The target is a rhodanese-like domain-containing protein from Hymenobacter, possibly a single domain of it, with this sequence: MVVLDVRTPEEFSTGHLRGAQNLNFRDPNFPSLLAGLDTTKTYVLYCASGNRSGKASVLMQEKGFRKLVNAGAYKDLKAAGVKTE

The binder is a helical minibinder of 86 residues, which starts as: SEETFYEMFYDVNLFFEIIYVRLKKESPKAQRAVEKLVKIANKIFKKARLRGGELTERERRILERIWERIVRIYQRAQKEAEERNQ

This is the structural model for those sequences.
């Protein structure tokens, strides 16, 4: 399982889920960055509101990823007690 | 191996923590189904830990099936929630 934080690097640096990998959805190269990912793994995506992670999930489905979970907003995950760093 | 055990243990429990927030709000039925599967997975992990922290091949396959079912339950609950909001 891989946890993807699809927020900007600035947002990521202010706090993120423990062990999350940052993959900036707003990067023009985001589709190309997906080519380095193992399509057989489960990916759990979150962002600030859930909007970017939803859009990223759709794009990843188009690229052949099948085990995708939109986990929604970072603030809700943090408030629920998911560990951050 | 012991590393594989800890990876699967952390993945299942972290995944449940992450999805619990949305499941509780969107589908209490789906949340209960996932909770049951996580309890089954944790019983397997407990038995393996008592044996020194190695999973058998059969236990690994069962945990993989549980994992896939949890993902599918969550995806279905999300799709149904989106359909209700259309």
């Amino acid at each position: 399982m891989v946890v993807l934080d699809v927020r900007t690097p600035e947002e990521f640096s202010t706090g993120h889920l423990r062990g999350a990998q940052n993959l900036n959805f707003r990067d023009p190269n985001f589709p190309s960055l997906l080519a380095g990912l193992d399509t057989t793994k489960t990916y759990v995506l979150y962002c600030a509101s859930g909007n970017r992670s939803g859009k990223a999930s759709v794009l990843m489905q188009e690229k052949g990823f099948r085990k995708l979970v939109n986990a929604g907003a970072y603030k809700d995950l943090k408030a629920a007690g998911v560990k951050t760093e | 191996s012991e590393e594989t055990f800890y990876e699967m243990f952390y993945d299942v429990n972290l995944f449940f923590e992450i999805i619990y927030v949305r499941l509780k709000k969107e589908s209490p039925k789906a949340q209960r189904a996932v909770e049951k599967l996580v309890k089954i997975a944790n019983k397997i992990f407990k038995k393996a830990r008592l044996r020194g922290g190695e999973l058998t091949e059969r236990e690994r396959r069962i945990l993989e099936r549980i994992w896939e079912r949890i993902v599918r339950i969550y995806q279905r609950a999300q799709k149904e929630a989106e359909e209700r909001n259309q």

The site spans the target's N-terminal M1, strand residues such as T42, V44, V69 and N70, and neighbouring loop and helix residues. The binder meets it with helices 1 and 3. Every structure and outcome here comes from a computer prediction, and none from an experiment. Each round edits the best design so far, called the reference, and is compared with it.

What does Y74W+Q78L do in helix 3? Predicted affinity decreases. In the reference, Y74 lies against target V69, and both Y74 and Q78 hydrogen-bond to the backbone of target N70. Leucine's side chain cannot make that bond and tryptophan is bulkier than tyrosine, so either may hurt, but the edited binder cannot be placed reliably.

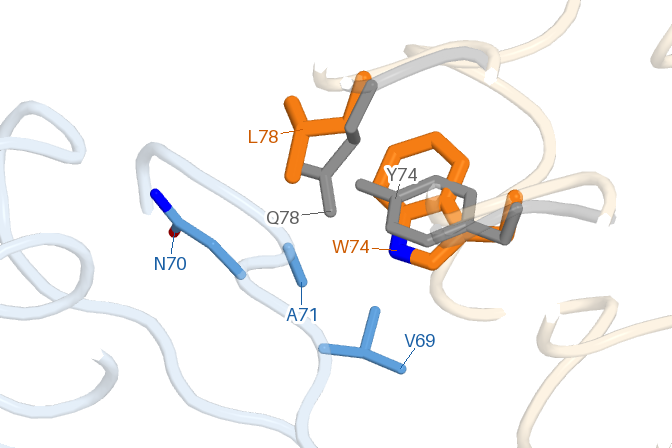
Y74W+Q78L beside target V69, N70 and A71, with old side chains gray, new ones orange and target residues blue. The close-ups each come from a single predicted structure, whose polar contacts are dashed; the text counts only contacts that most of the models share.

How does E17D+I19M fare in helix 1? It lowers predicted affinity and leaves the binding geometry uncertain. Beforehand, E17 only grazes target V82 and I19 only grazes target V69, so the contacts do not explain the loss.

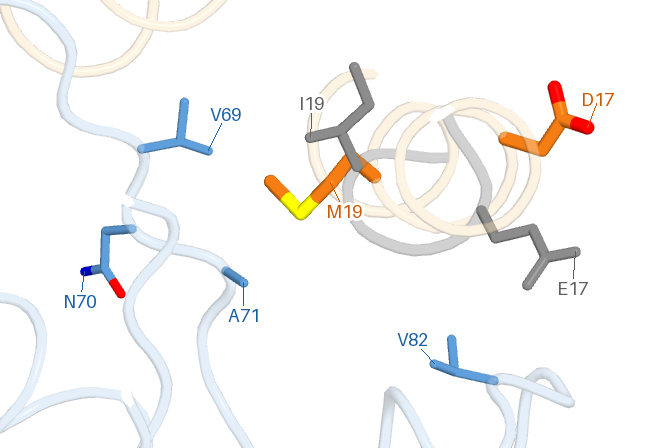
E17D+I19M near target V69, N70, A71 and V82.

What about L14Q, also in helix 1? Predicted affinity increases, and this design becomes the reference. Glutamine keeps leucine's contact with target M1 and adds a hydrogen bond to the backbone of target R18. Its amide probably helps by reaching a polar group that leucine cannot use. Nearby, binder E17 takes over from I18 in resting against target V82.

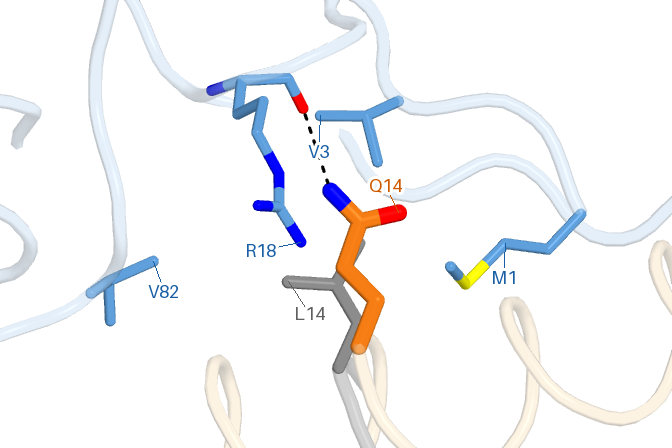
L14Q among target M1, V3, R18 and V82.

What follows from F15Y+R22K in helix 1? Predicted affinity decreases sharply, with no dependable placement of the binder. F15 sits among the target's nonpolar M1, V44 and V69, where an added hydroxyl may fit poorly. R22 hydrogen-bonds to the backbone of target N70, which the shorter lysine may not reach.

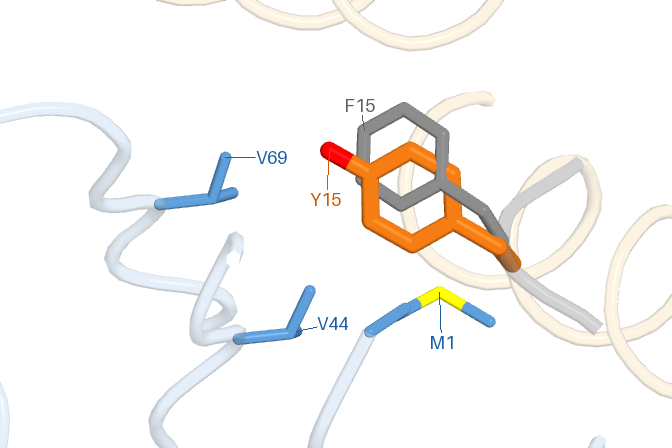
F15Y with target M1, V44 and V69.

How does helix 1 respond to Q14H+R22E? The result is a decrease in predicted affinity, and the new contacts are uncertain. Both original residues bond to the target's backbone, Q14 at R18 and R22 at N70. Histidine may not match glutamine's geometry, and glutamate cannot donate a hydrogen bond as arginine does.

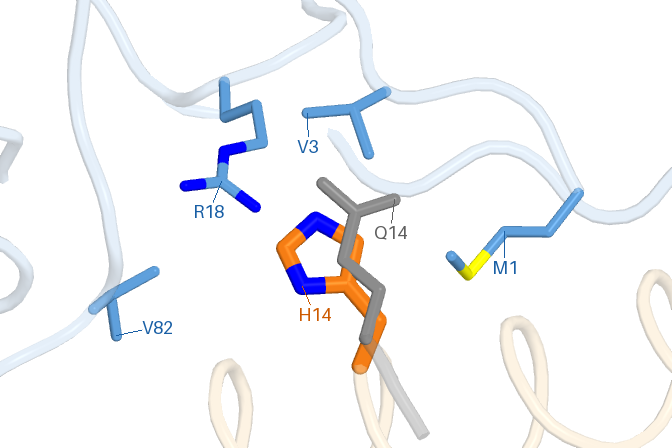
Q14H with target M1, V3, R18 and V82.

What happens with I18Y+E68W, in helices 1 and 3? Predicted affinity falls a long way, and no clear binding arrangement emerges. In the reference, I18 nestles against target V44 and E68 forms a salt bridge with target K67. Tyrosine may crowd the former spot, while tryptophan removes the charge at the latter.

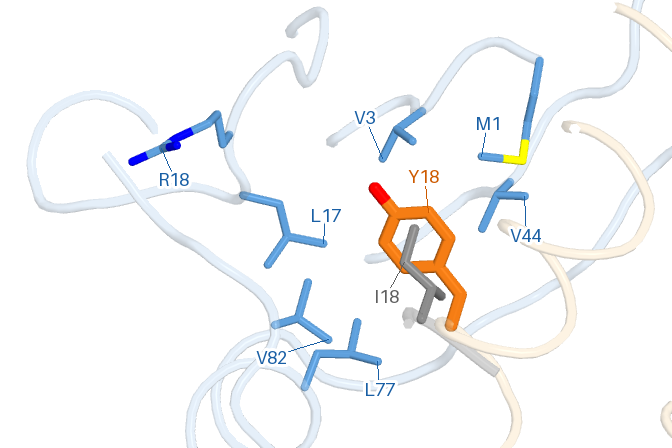
I18Y amid target residues including L17, V44, L77 and V82.

Where does F15Y+V71I lead? To a large decrease in predicted affinity, with the binder's position unresolved. V71, in helix 3, only brushes target T42 and V69, whereas F15 is well seated against target M1, V44 and V69. F15Y has now appeared in two heavy losses, which makes it the likelier culprit, though neither round isolates it.

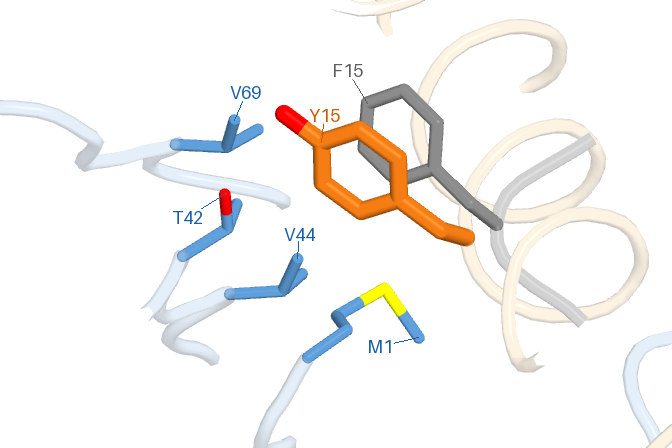
F15Y beside target M1, T42, V44 and V69.

What is the effect of E7P+E68A? Predicted affinity decreases steeply, and the modelled complex is unreliable. E7 has no lasting contact with the target, but proline may distort helix 1. Alanine also cannot keep E68's salt bridge to target K67, so either edit could be responsible.

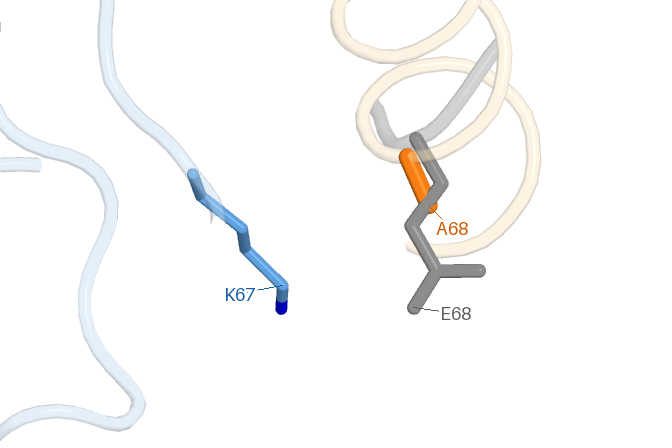
E68A next to target K67.

How does F15L+V21A play out in helix 1? Predicted affinity increases, and both edits join L14Q in the reference. L15 still lies against target M1 but gives up phenylalanine's packing with target V44 and V69. A21 only skims target A80, where valine makes fuller contact. Smaller side chains may let the helix settle more easily, but the contacts alone do not explain the gain.

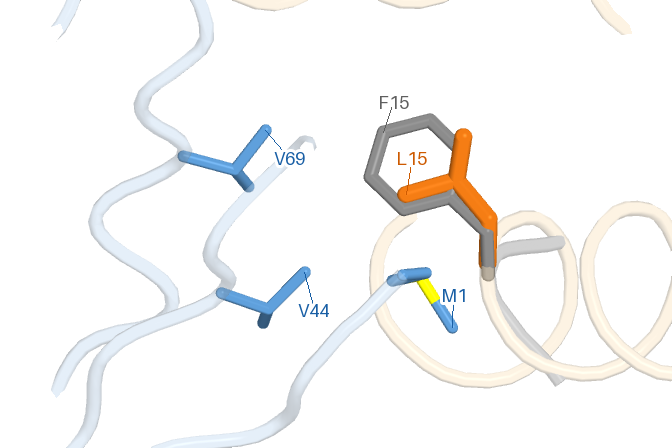
F15L with target M1, V44 and V69.

What does E17I+Q75V do, in helices 1 and 3? It decreases predicted affinity. I17 loses glutamate's contact with target V82, and V75 loses glutamine's hydrogen bond to the backbone of target L68. The binder shifts: its D11 forms a salt bridge with target R18, and its V12 and L15 meet target M1 and V82, respectively. These gains apparently fail to compensate, as D11 and Q14 lose their bonds to the target's backbone and Q14 leaves target M1.

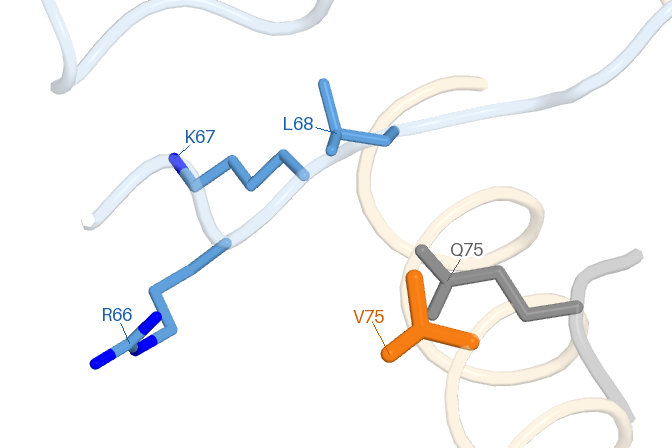
Q75V beside target R66, K67 and L68.

What comes of D11V+Q14E+E68W? Predicted affinity drops heavily, leaving no trustworthy picture of the complex. In helix 1, D11 and Q14 bond to the backbone of target M1 and R18, respectively, while E68 in helix 3 pairs with target K67. Valine has no polar group, glutamate lacks glutamine's hydrogen-bond donor, and tryptophan is uncharged, so each could contribute.

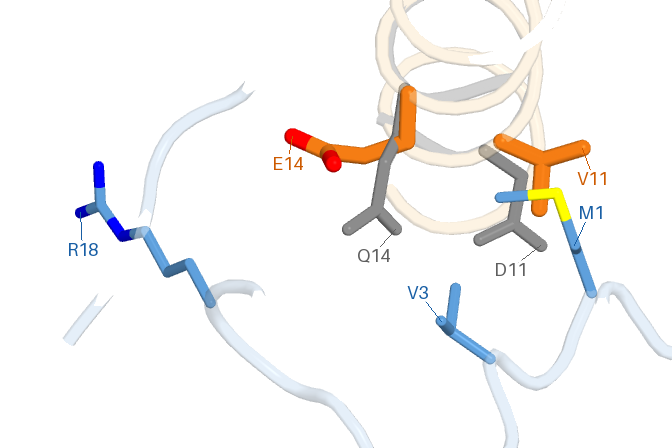
D11V+Q14E near target M1, V3 and R18.

And E17A on its own? The decrease in predicted affinity is large, and the binder has no well-defined position. E17 rests against target V82, in a loop that also carries K83. Alanine probably lacks both the reach and the negative charge that suit this loop.

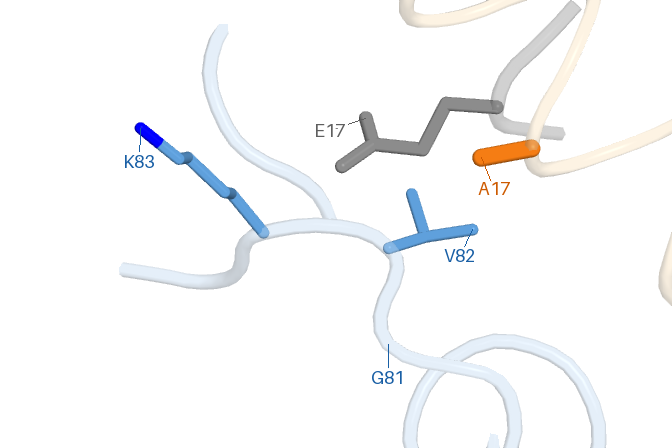
E17A by target G81, V82 and K83.

What does E17Y do at the same position? Here too predicted affinity decreases greatly, and the new contacts cannot be trusted. Tyrosine should be long enough to reach target V82, so size alone seems insufficient. Aspartate and isoleucine also appear here in losing pairs, which suggests that glutamate's length and charge matter together.

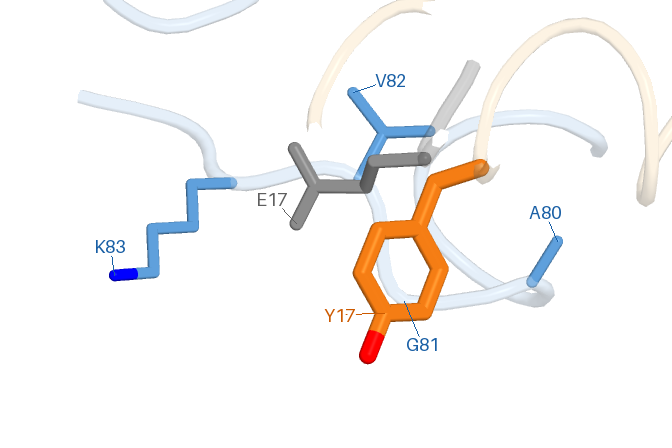
E17Y by target A80, G81, V82 and K83.

How does D11F fare in helix 1? Predicted affinity decreases markedly, and no reliable fit is found. D11 both touches target M1 and hydrogen-bonds to its backbone. Phenylalanine might seem a natural partner for methionine, but the lost bond, the added bulk or both probably outweigh any nonpolar contact.

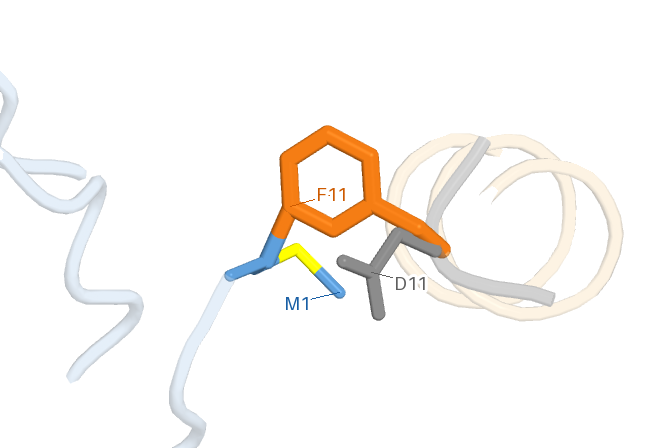
D11F next to target M1.

What results from E3Q+R51N+Q78E? Predicted affinity increases greatly, and all three edits enter the reference. Q3, in a loop, now lightly touches target M1, while position 51 in helix 2 has no stable target contact before or after. E78 in helix 3 only grazes target N70, losing glutamine's packing and backbone bond there. Elsewhere, binder I18 gains contact with target L17, and binder R22 loses contact with target A71. These changes do not readily explain so large a gain, and no single edit can take the credit.

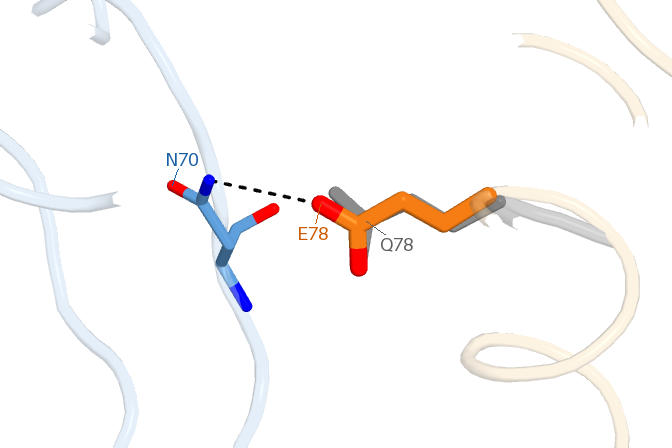
Q78E beside target N70.

What does E68N+Y74I do in helix 3? It raises predicted affinity, and both edits are kept. N68 replaces the salt bridge to target K67 with a hydrogen bond. I74 stays against target V69 but lacks tyrosine's bond to the backbone of target N70, while binder E78 now lies against N70 and bonds to that backbone. Neither a charge at 68 nor a ring at 74 therefore seems essential, though the edits' separate effects are unknown.

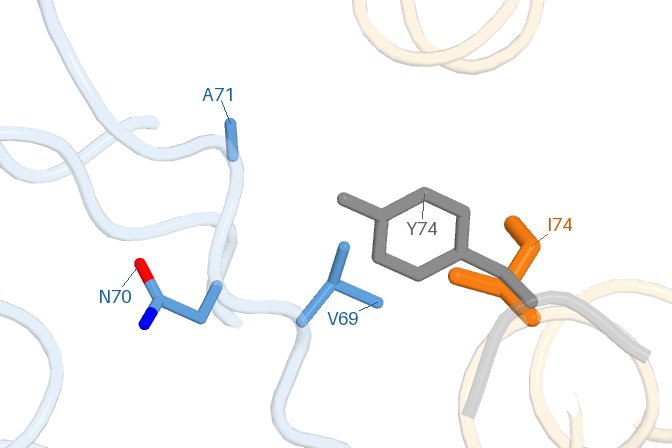
Y74I with target V69, N70 and A71.

The best design overall carries E3Q+L14Q+F15L+V21A+R51N+E68N+Y74I+Q78E. Its predicted affinity is far above that of the start, and its interface is modelled with confidence. Its sequence is: SEQTFYEMFYDVNQLFEIIYARLKKESPKAQRAVEKLVKIANKIFKKARLNGGELTERERRILERIWNRIVRIIQRAEKEAEERNQ

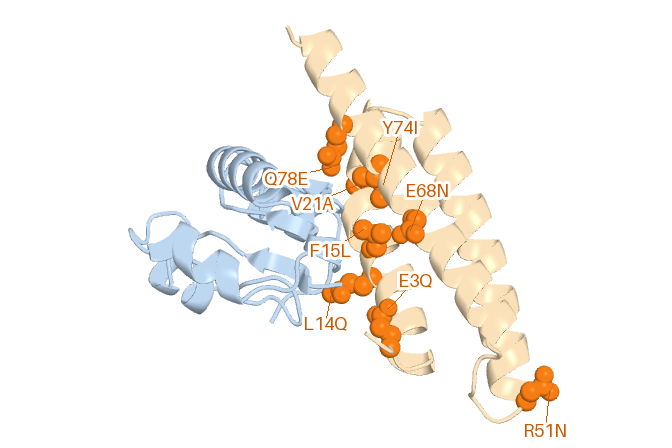
The whole final complex, with the target pale blue, the binder pale orange and side chains that differ from the start as orange spheres.

For this target, the predictions favor modestly sized nonpolar side chains surrounded by polar ones that reach the target's backbone. Binder L15 covers target M1, I18 meets target L17 and V44, and I74 meets target V69. The larger binder W67, never edited, lies against target M1 and T42. Around them, the favored binder residues are aspartate at 11 for the backbone of target M1, glutamine at 14 for that of target R18, and glutamate at 17, which in the best design touches target V82 and forms both a backbone bond and a salt bridge with target K83. Binder R22, Q75 and E78 bond to the target's backbone between R66 and N70, and a polar residue at 68 serves target K67.

The predictions argue most directly against phenylalanine at binder position 11 and alanine or tyrosine at 17. With less certainty, because the edits come in combinations, they also disfavor tyrosine at 15 or 18, tryptophan or alanine at 68, nonpolar residues at 75 or 78, replacing R22, and proline in helix 1.